Target, a DUF6285 domain-containing protein from Leptospira: MQDKPTSTDLIESIQDFLMKEVLPQFKDKDLLSYKTLVSWNMLGVVSREIRSGEELLDRELDRLAKLLNKDFSLPSTLDEKKN

Starting nanobody, numbered sequentially like the target: QVKLQESGGGLVQPGGSLRLSCASSVPVSSLMMIGWYRQAPGKQRELVAGILIYDIIIYADSVKGRFTISRDDAKNTVFLQMNSLTTEDTAVYYCNAGEERRGALESYWGQGTQVTVSS

The predicted pose of the binder on its target:
């Protein structure tokens, strides 16, 4: 069980702050609200790309393990070693 | 998948008015943003007006006081009322929507409707 936040956990926490605490404060017609939503989206794109890359890597390592008849042992903290 | 269909464009004299409509294949309330962009010949596409999450309404400086965006949730439609039109408002107007998917926006565009302001 991992006690410290991952990169995606940190990004998504900032996204939650922008969406749930910052955006609702815009009562007037202010283009900063649009820029805030765009910022939320850019963070989401980055987080999604990181998660997709981790999923692809996990699939590649699983395929290798099967090809080697599981003689290859994967570290239990693979995500932390790859960051 | 969100489909958007614009209507209401046309030819109008300076000082006139038009109302654009954008029909959405999904409820407008399910979108994080829906609104209007425009593109004049030889220029970049620019934001005109939008309705964002939390009912935040935004306008470009060039249209404030003349244009009004509104919505009809029962018809899944967003409107742009354009008053006091000038030749500078001549452009193709595009409806754009952002739907939340996996923590980010998926963007959808209509085909556009031409607005021409000319005497």
């Amino acid at each position: 069980m991992q006690d410290k936040p991952t990169s995606t956990d940190l990004i998504e926490s900032i996204q939650d702050f922008l969406m749930k605490e910052v955006l609702p404060q815009f009562k007037d017609k202010d283009l900063l609200s649009y820029k805030t939503l765009v910022s939320w989206n850019m963070l989401g794109v980055v987080s999604r790309e990181i998660r997709s890359g981790e999923e692809l890597l996990d699939r590649e390592l699983d395929r290798l393990a099967k090809l080697l008849n599981k003689d290859f042992s994967l570290p239990s903290t693979l995500d932390e070693k790859k960051n | 998948q969100v489909k958007l269909q614009e209507s209401g464009g046309g030819l109008v004299q300076p000082g006139g008015s038009l109302r654009l409509s954008c029909a959405s294949s999904v409820p407008v309330s399910s979108l994080m943003m829906i609104g209007w962009y425009r593109q004049a010949p030889g220029k970049q596409r620019e934001l005109v007006a939008g309705i964002l999450i939390y009912d935040i309404i935004i306008y470009a400086d060039s249209v404030k006081g003349r244009f009004t965006i509104s919505r009809d949730d029962a018809k899944n439609t967003v409107f742009l009322q354009m008053n006091s039109l000038t030749t500078e408002d001549t452009a193709v107007y595009y409806c754009n929507a952002g739907e939340e998917r996996r923590g980010a926006l998926e963007s959808y565009w209509g085909q556009g409707t031409q607005v021409t302001v000319s005497s």

All structures and binding changes here come from a model's assessment of each variant's interface, not from measurement.

## Design 1

What happens when the nanobody takes M33V, L52I, I53Y and G103S?

Prediction: affinity falls sharply. Binder M33, L52 and I53 originally cover target L37, Y34 and M19 between them, and G103 hydrogen-bonds through its backbone to target Q15. Reshaping these may spoil a close fit, but the model cannot place the variant reliably. The starting sequence remains the working design.

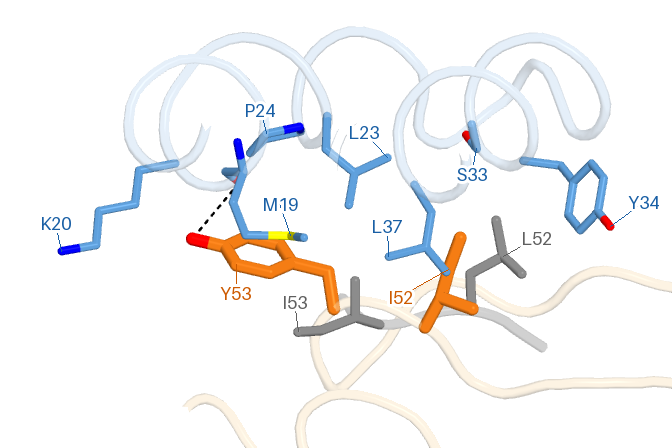
L52I and I53Y near target M19, Y34 and L37, with old side chains gray, new ones orange and target residues blue. In every panel, a dashed line is a polar contact in that particular model; a bond that most other predictions lack is treated as absent in the text.

## Design 2

How do Y54F, Y59H and A104P fare?

Prediction: affinity drops steeply, and the replacements are discarded. In CDR2, Y54F removes the hydroxyl that bonds to target M19's backbone, and Y59H changes the ring beside target K29. In CDR3, proline constrains a position touching target G44 and V45. Without a dependable pose, the cause stays unclear.

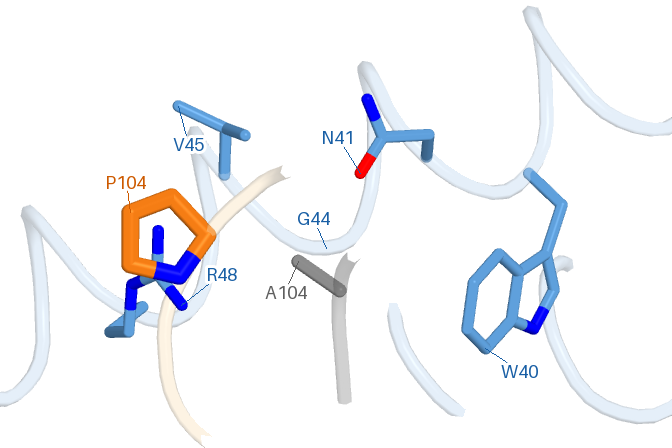
A104P, overlaid on the earlier pose, near target G44 and V45.

## Design 3

What about L52R, I53R, Y54F and R101V?

Prediction: a large fall in affinity, so nothing is kept. Binder L52 and I53 lie against target Y34, L37 and M19, a largely hydrophobic patch where two charged arginines are probably costly. No credible complex emerges to check this.

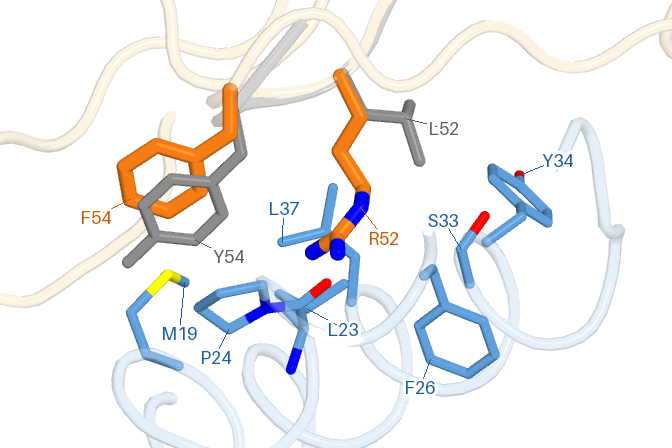
Y54F and L52R, overlaid on the earlier pose, near target L23 and L37.

## Design 4

Where do Y54F, I56T, I57L and L105Y take affinity?

Prediction: it falls far, leaving the working design unchanged. Threonine puts a polar group where binder I56 meets target L23, while tyrosine adds bulk where binder L105 meets target W40 and N41. Either could hurt, though the binding mode is unresolved.

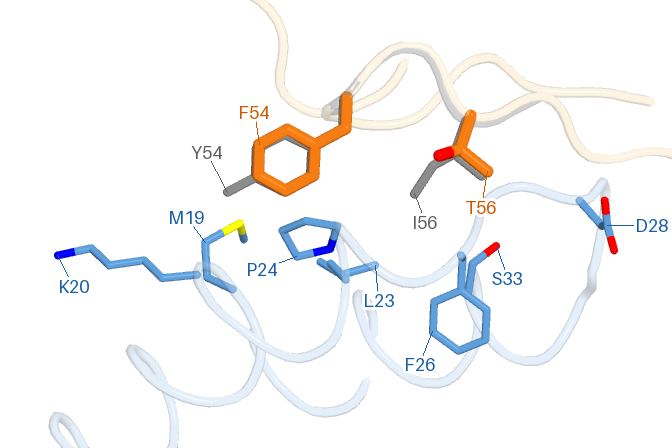
Y54F and I56T, overlaid on the earlier pose, near target M19, L23 and S33.

## Design 5

What follows from M32Q, I57V, R102L and L105V?

Prediction: affinity falls heavily, and the set is dropped. Binder M32 rests against target M19 and W40, which may suit polar glutamine poorly. Valine shortens binder L105, and R102L removes the arginine touching target R48. The variant's own contacts are uncertain.

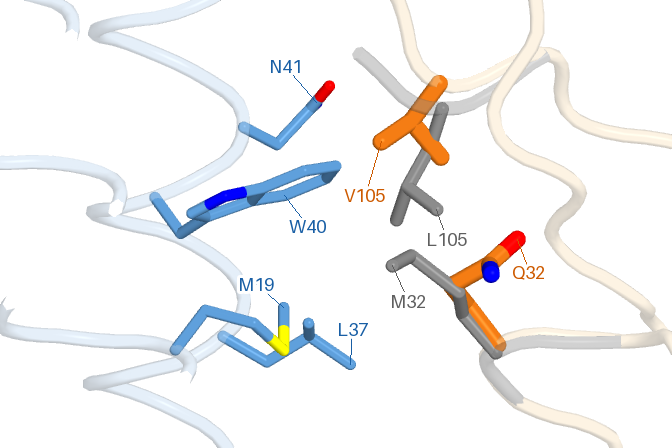
L105V and M32Q, overlaid on the earlier pose, near target M19, W40 and N41.

## Design 6

How does the nanobody respond to V28P, I53P and Y59H?

Prediction: affinity rises, and this becomes the working design. Where binder I53 reached only target M19, proline also meets L23 and L37, suggesting that its compact ring suits this hydrophobic patch. H59 trades tyrosine's contact with target K29 for a backbone hydrogen bond to target D30.

Nearby, binder I58 moves from target L31 to D30, and framework K64 gains a salt bridge to that aspartate. Binder position 28 makes no lasting contact before or after. No single replacement can claim the gain.

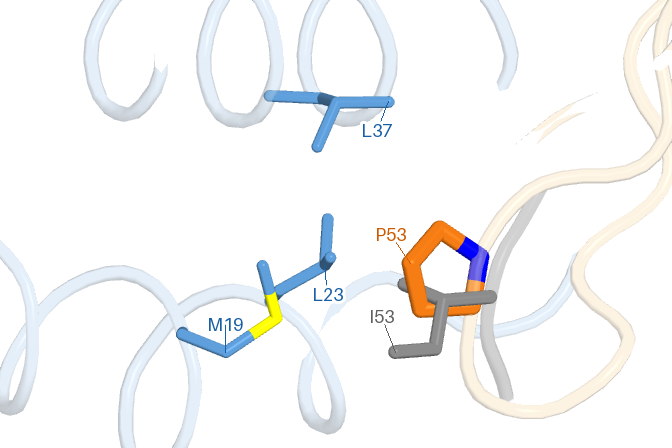
I53P near target M19, L23 and L37.

## Design 7

What do I57P, A104P, L105F and S107G do?

Prediction: affinity falls markedly, so design 6 stays. Two more prolines restrict the binder's loops, and phenylalanine enlarges L105 beside target W40 and N41. Strain or crowding is plausible, but there is no trustworthy pose to inspect.

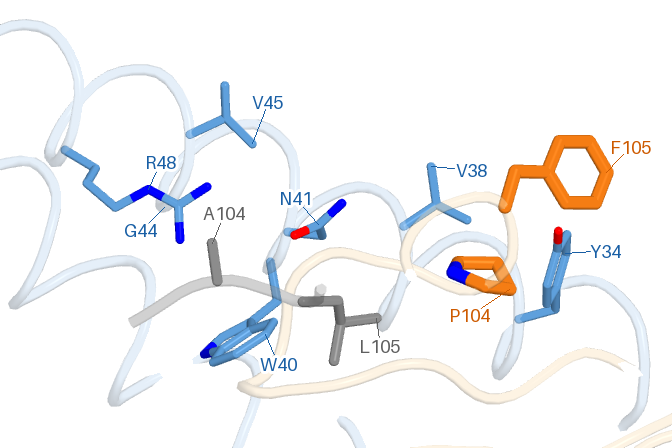
A104P and L105F, overlaid on the earlier pose, near target W40, N41 and V45.

## Design 8

How does the interface take M32F, R101E, R102S and G103V?

Prediction: affinity is much lower, and none carries forward. A rigid ring replaces the flexible binder methionine among target M19, L37 and W40. Valine may also hinder the backbone shape with which binder G103 bonds to target Q15. The new arrangement is undetermined.

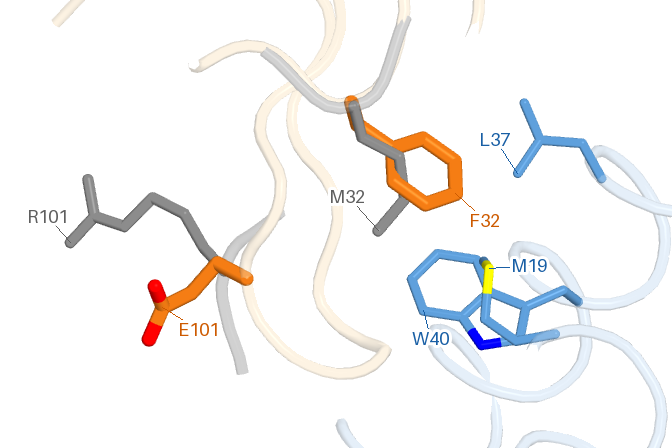
M32F and R101E, overlaid on the earlier pose, with target M19, L37 and W40.

## Design 9

What results from P53H, I56L and H59E?

Prediction: a steep decline in affinity, so design 6 stands. Histidine brings a larger, polar ring to target M19, L23 and L37, and glutamate puts negative charge near target D30. Both seem unfavorable, though the model finds no convincing placement.

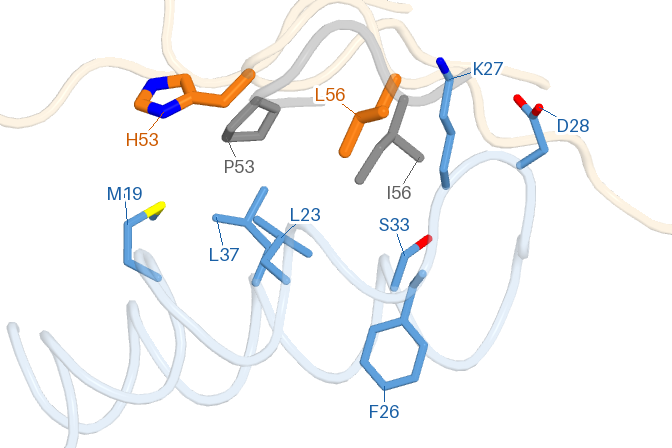
I56L and P53H, overlaid on the earlier pose, near target M19, L23 and L37.

## Design 10

Which way do L52V, I56V, R102K and E106P move affinity?

Prediction: it falls a long way, and they are set aside. The valines shorten binder side chains touching target L37 and L23, while proline removes binder E106's salt bridge to target R48. These losses may add up, but the resulting geometry is unknown.

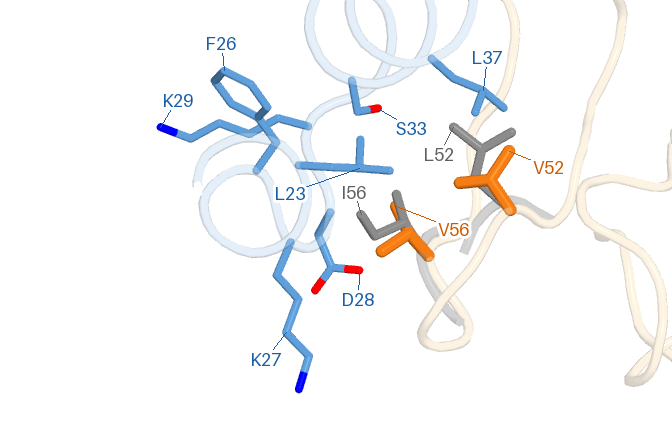
I56V and L52V, overlaid on the earlier pose, near target L23, S33 and L37.

## Design 11

What comes of M32V, Y54F, A104P and S107G?

Prediction: affinity rises, giving a new working design. Binder V32 keeps only target W40 from methionine's contacts. F54 gives up the hydrogen bond to target M19 but lies against M19, L23 and P24, a nonpolar surface suited to its ring.

CDR3 rearranges: P104 meets target L37 instead of G44 and V45, G103 switches its backbone bond from target Q15 to N41, and L105 leaves target W40 and gains V38. G107 has no stable contact. Y54F, A104P and S107G all appeared in earlier designs with lower predicted affinity, so those falls did not rule them out individually.

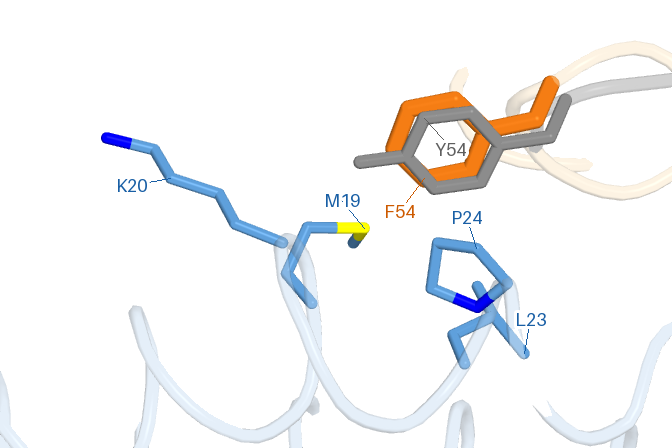
Y54F near target M19, L23 and P24.

## Design 12

What is the effect of H59Y, R101G and R102D?

Prediction: affinity falls sharply, and design 11 stays. Binder H59 bonds to target D30, whereas both arginines only graze target W40 and R48. Changing them might disturb CDR3's shape, but the contacts do not explain so large a fall.

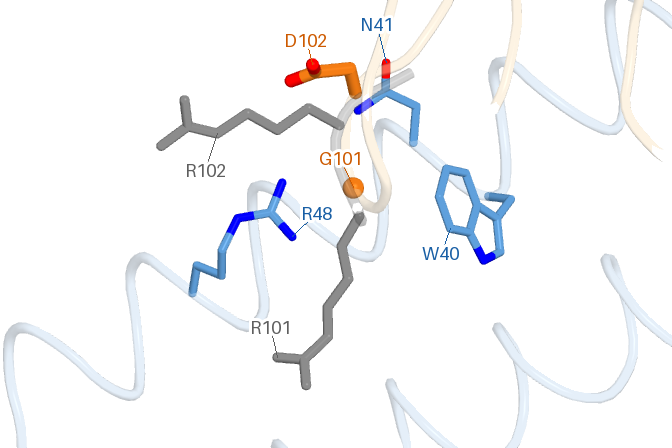
R101G and R102D, overlaid on the earlier pose, near target W40 and R48.

## Design 13

How do P53M, F54L and I58H turn out?

Prediction: affinity drops far, so all are discarded. The rings of binder P53 and F54 cover target M19 and L23, and their replacements stay hydrophobic, hinting that shape matters too. However, I58H also adds polarity beside target Y34, and no reliable structure separates the effects.

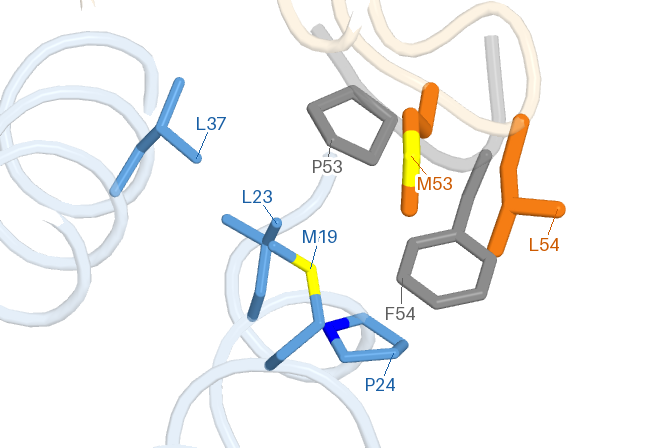
P53M and F54L, overlaid on the earlier pose, near target M19, L23 and P24.

## Design 14

What if the replacements are M33V, H59Y and G103S?

Prediction: a large loss of affinity, and none is retained. Valine may be too short to reach target Y34 and L37 as binder M33 does. Serine may disturb binder G103's bond to target N41, although the pose is too uncertain to tell.

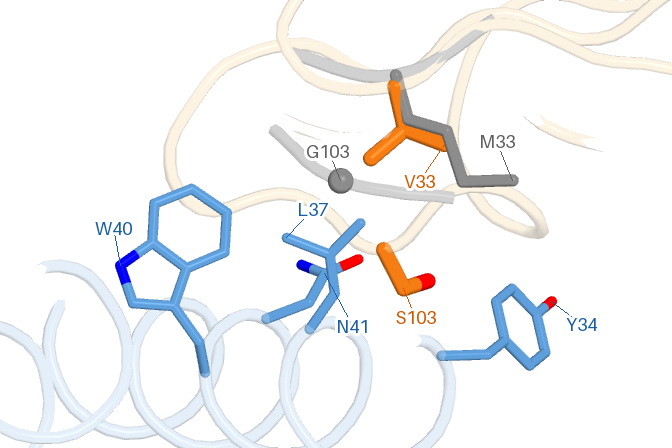
G103S and M33V, overlaid on the earlier pose, near target Y34, L37 and N41.

## Design 15

What happens when V32M, P53I, F54Y and H59Y restore starting residues?

Prediction: affinity falls, so design 11 remains. Binder M32 and Y54 recover their old interactions with target M19, but I53 lacks proline's contacts with target L23 and L37. Binder Y59 returns to target K29, while I58 and K64 lose contact with target D30. The regained interactions apparently do not compensate.

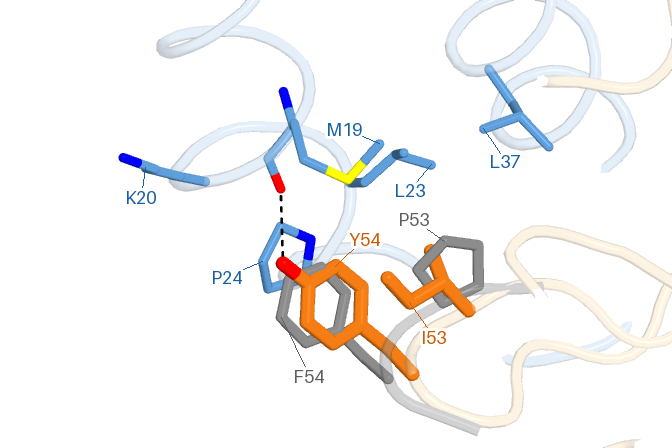
F54Y and P53I near target M19, L23 and L37.

## Design 16

And with V32M, F54Y, H59Y and P104A?

Prediction: affinity falls, and these are also dropped. Although binder P53 remains, the pose shifts. Binder A104 returns to target G44 and V45, G103 loses its bond to target N41, and Y59 merely brushes target L31 instead of bonding to D30. Every design restoring binder Y59 has lower predicted affinity, though none tests it alone.

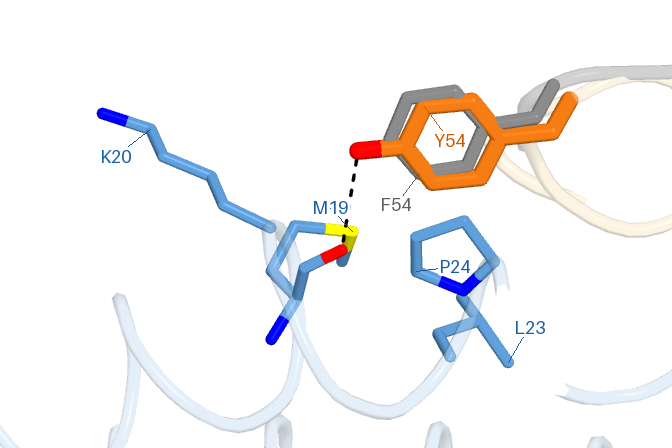
F54Y near target M19, L23 and P24.

## Design 17

What do L52M, E100Y and L105S bring?

Prediction: affinity falls steeply, and they are not adopted. Small, polar serine probably cannot cover target V38 and M42 as binder L105 does. L52M also reshapes a contact with target L37, and E100Y adds bulk near target W40. No well-defined complex settles the cause.

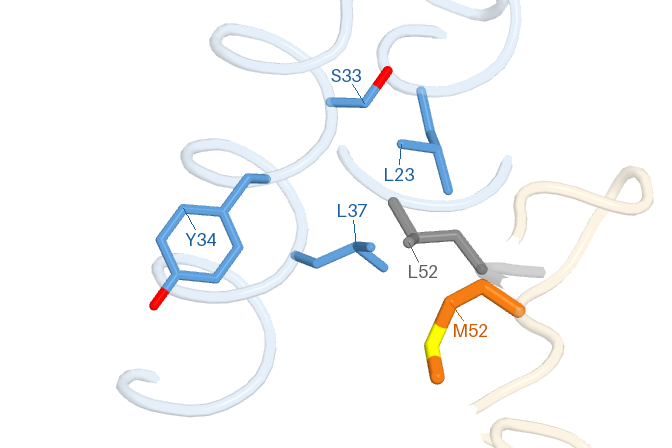
L52M, overlaid on the earlier pose, near target S33, Y34 and L37.

## What the predictions favor

Design 11 is the best overall, carrying V28P, M32V, I53P, Y54F, Y59H, A104P and S107G. Its predicted affinity is far above the start's, with moderate confidence in the modelled interface.

Final sequence: QVKLQESGGGLVQPGGSLRLSCASSVPPSSLVMIGWYRQAPGKQRELVAGILPFDIIIHADSVKGRFTISRDDAKNTVFLQMNSLTTEDTAVYYCNAGEERRGPLEGYWGQGTQVTVSS

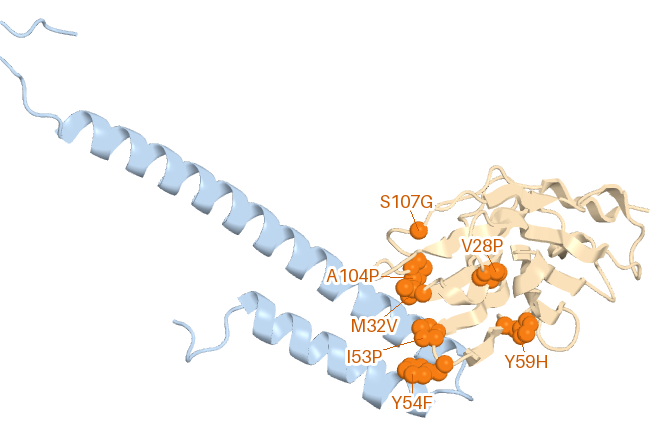
The final complex, with the target pale blue, the binder pale orange and changed side chains as orange spheres.

The predictions favor closely fitting nonpolar side chains along the target's helices. Binder P53, F54 and I56 cover the patch around target M19, L23 and P24. Binder M33, L52 and P104 surround target L37, V32 meets target W40, and L105 reaches target V38 and M42. Framework Y37 and L47 flank target Y34, with Y37 also hydrogen-bonding to it.

Polar contacts complete the modelled interface: binder H59 and K64 engage target D30, binder G103 and L105 bond through their backbones to target N41, and binder E106 pairs with target R48.

The predictions argue against charged or polar replacements at binder positions 52, 53 and 56, resizing L105, replacing G103 and restoring Y59. Because replacements always came in groups, these cautions are inferences from combinations.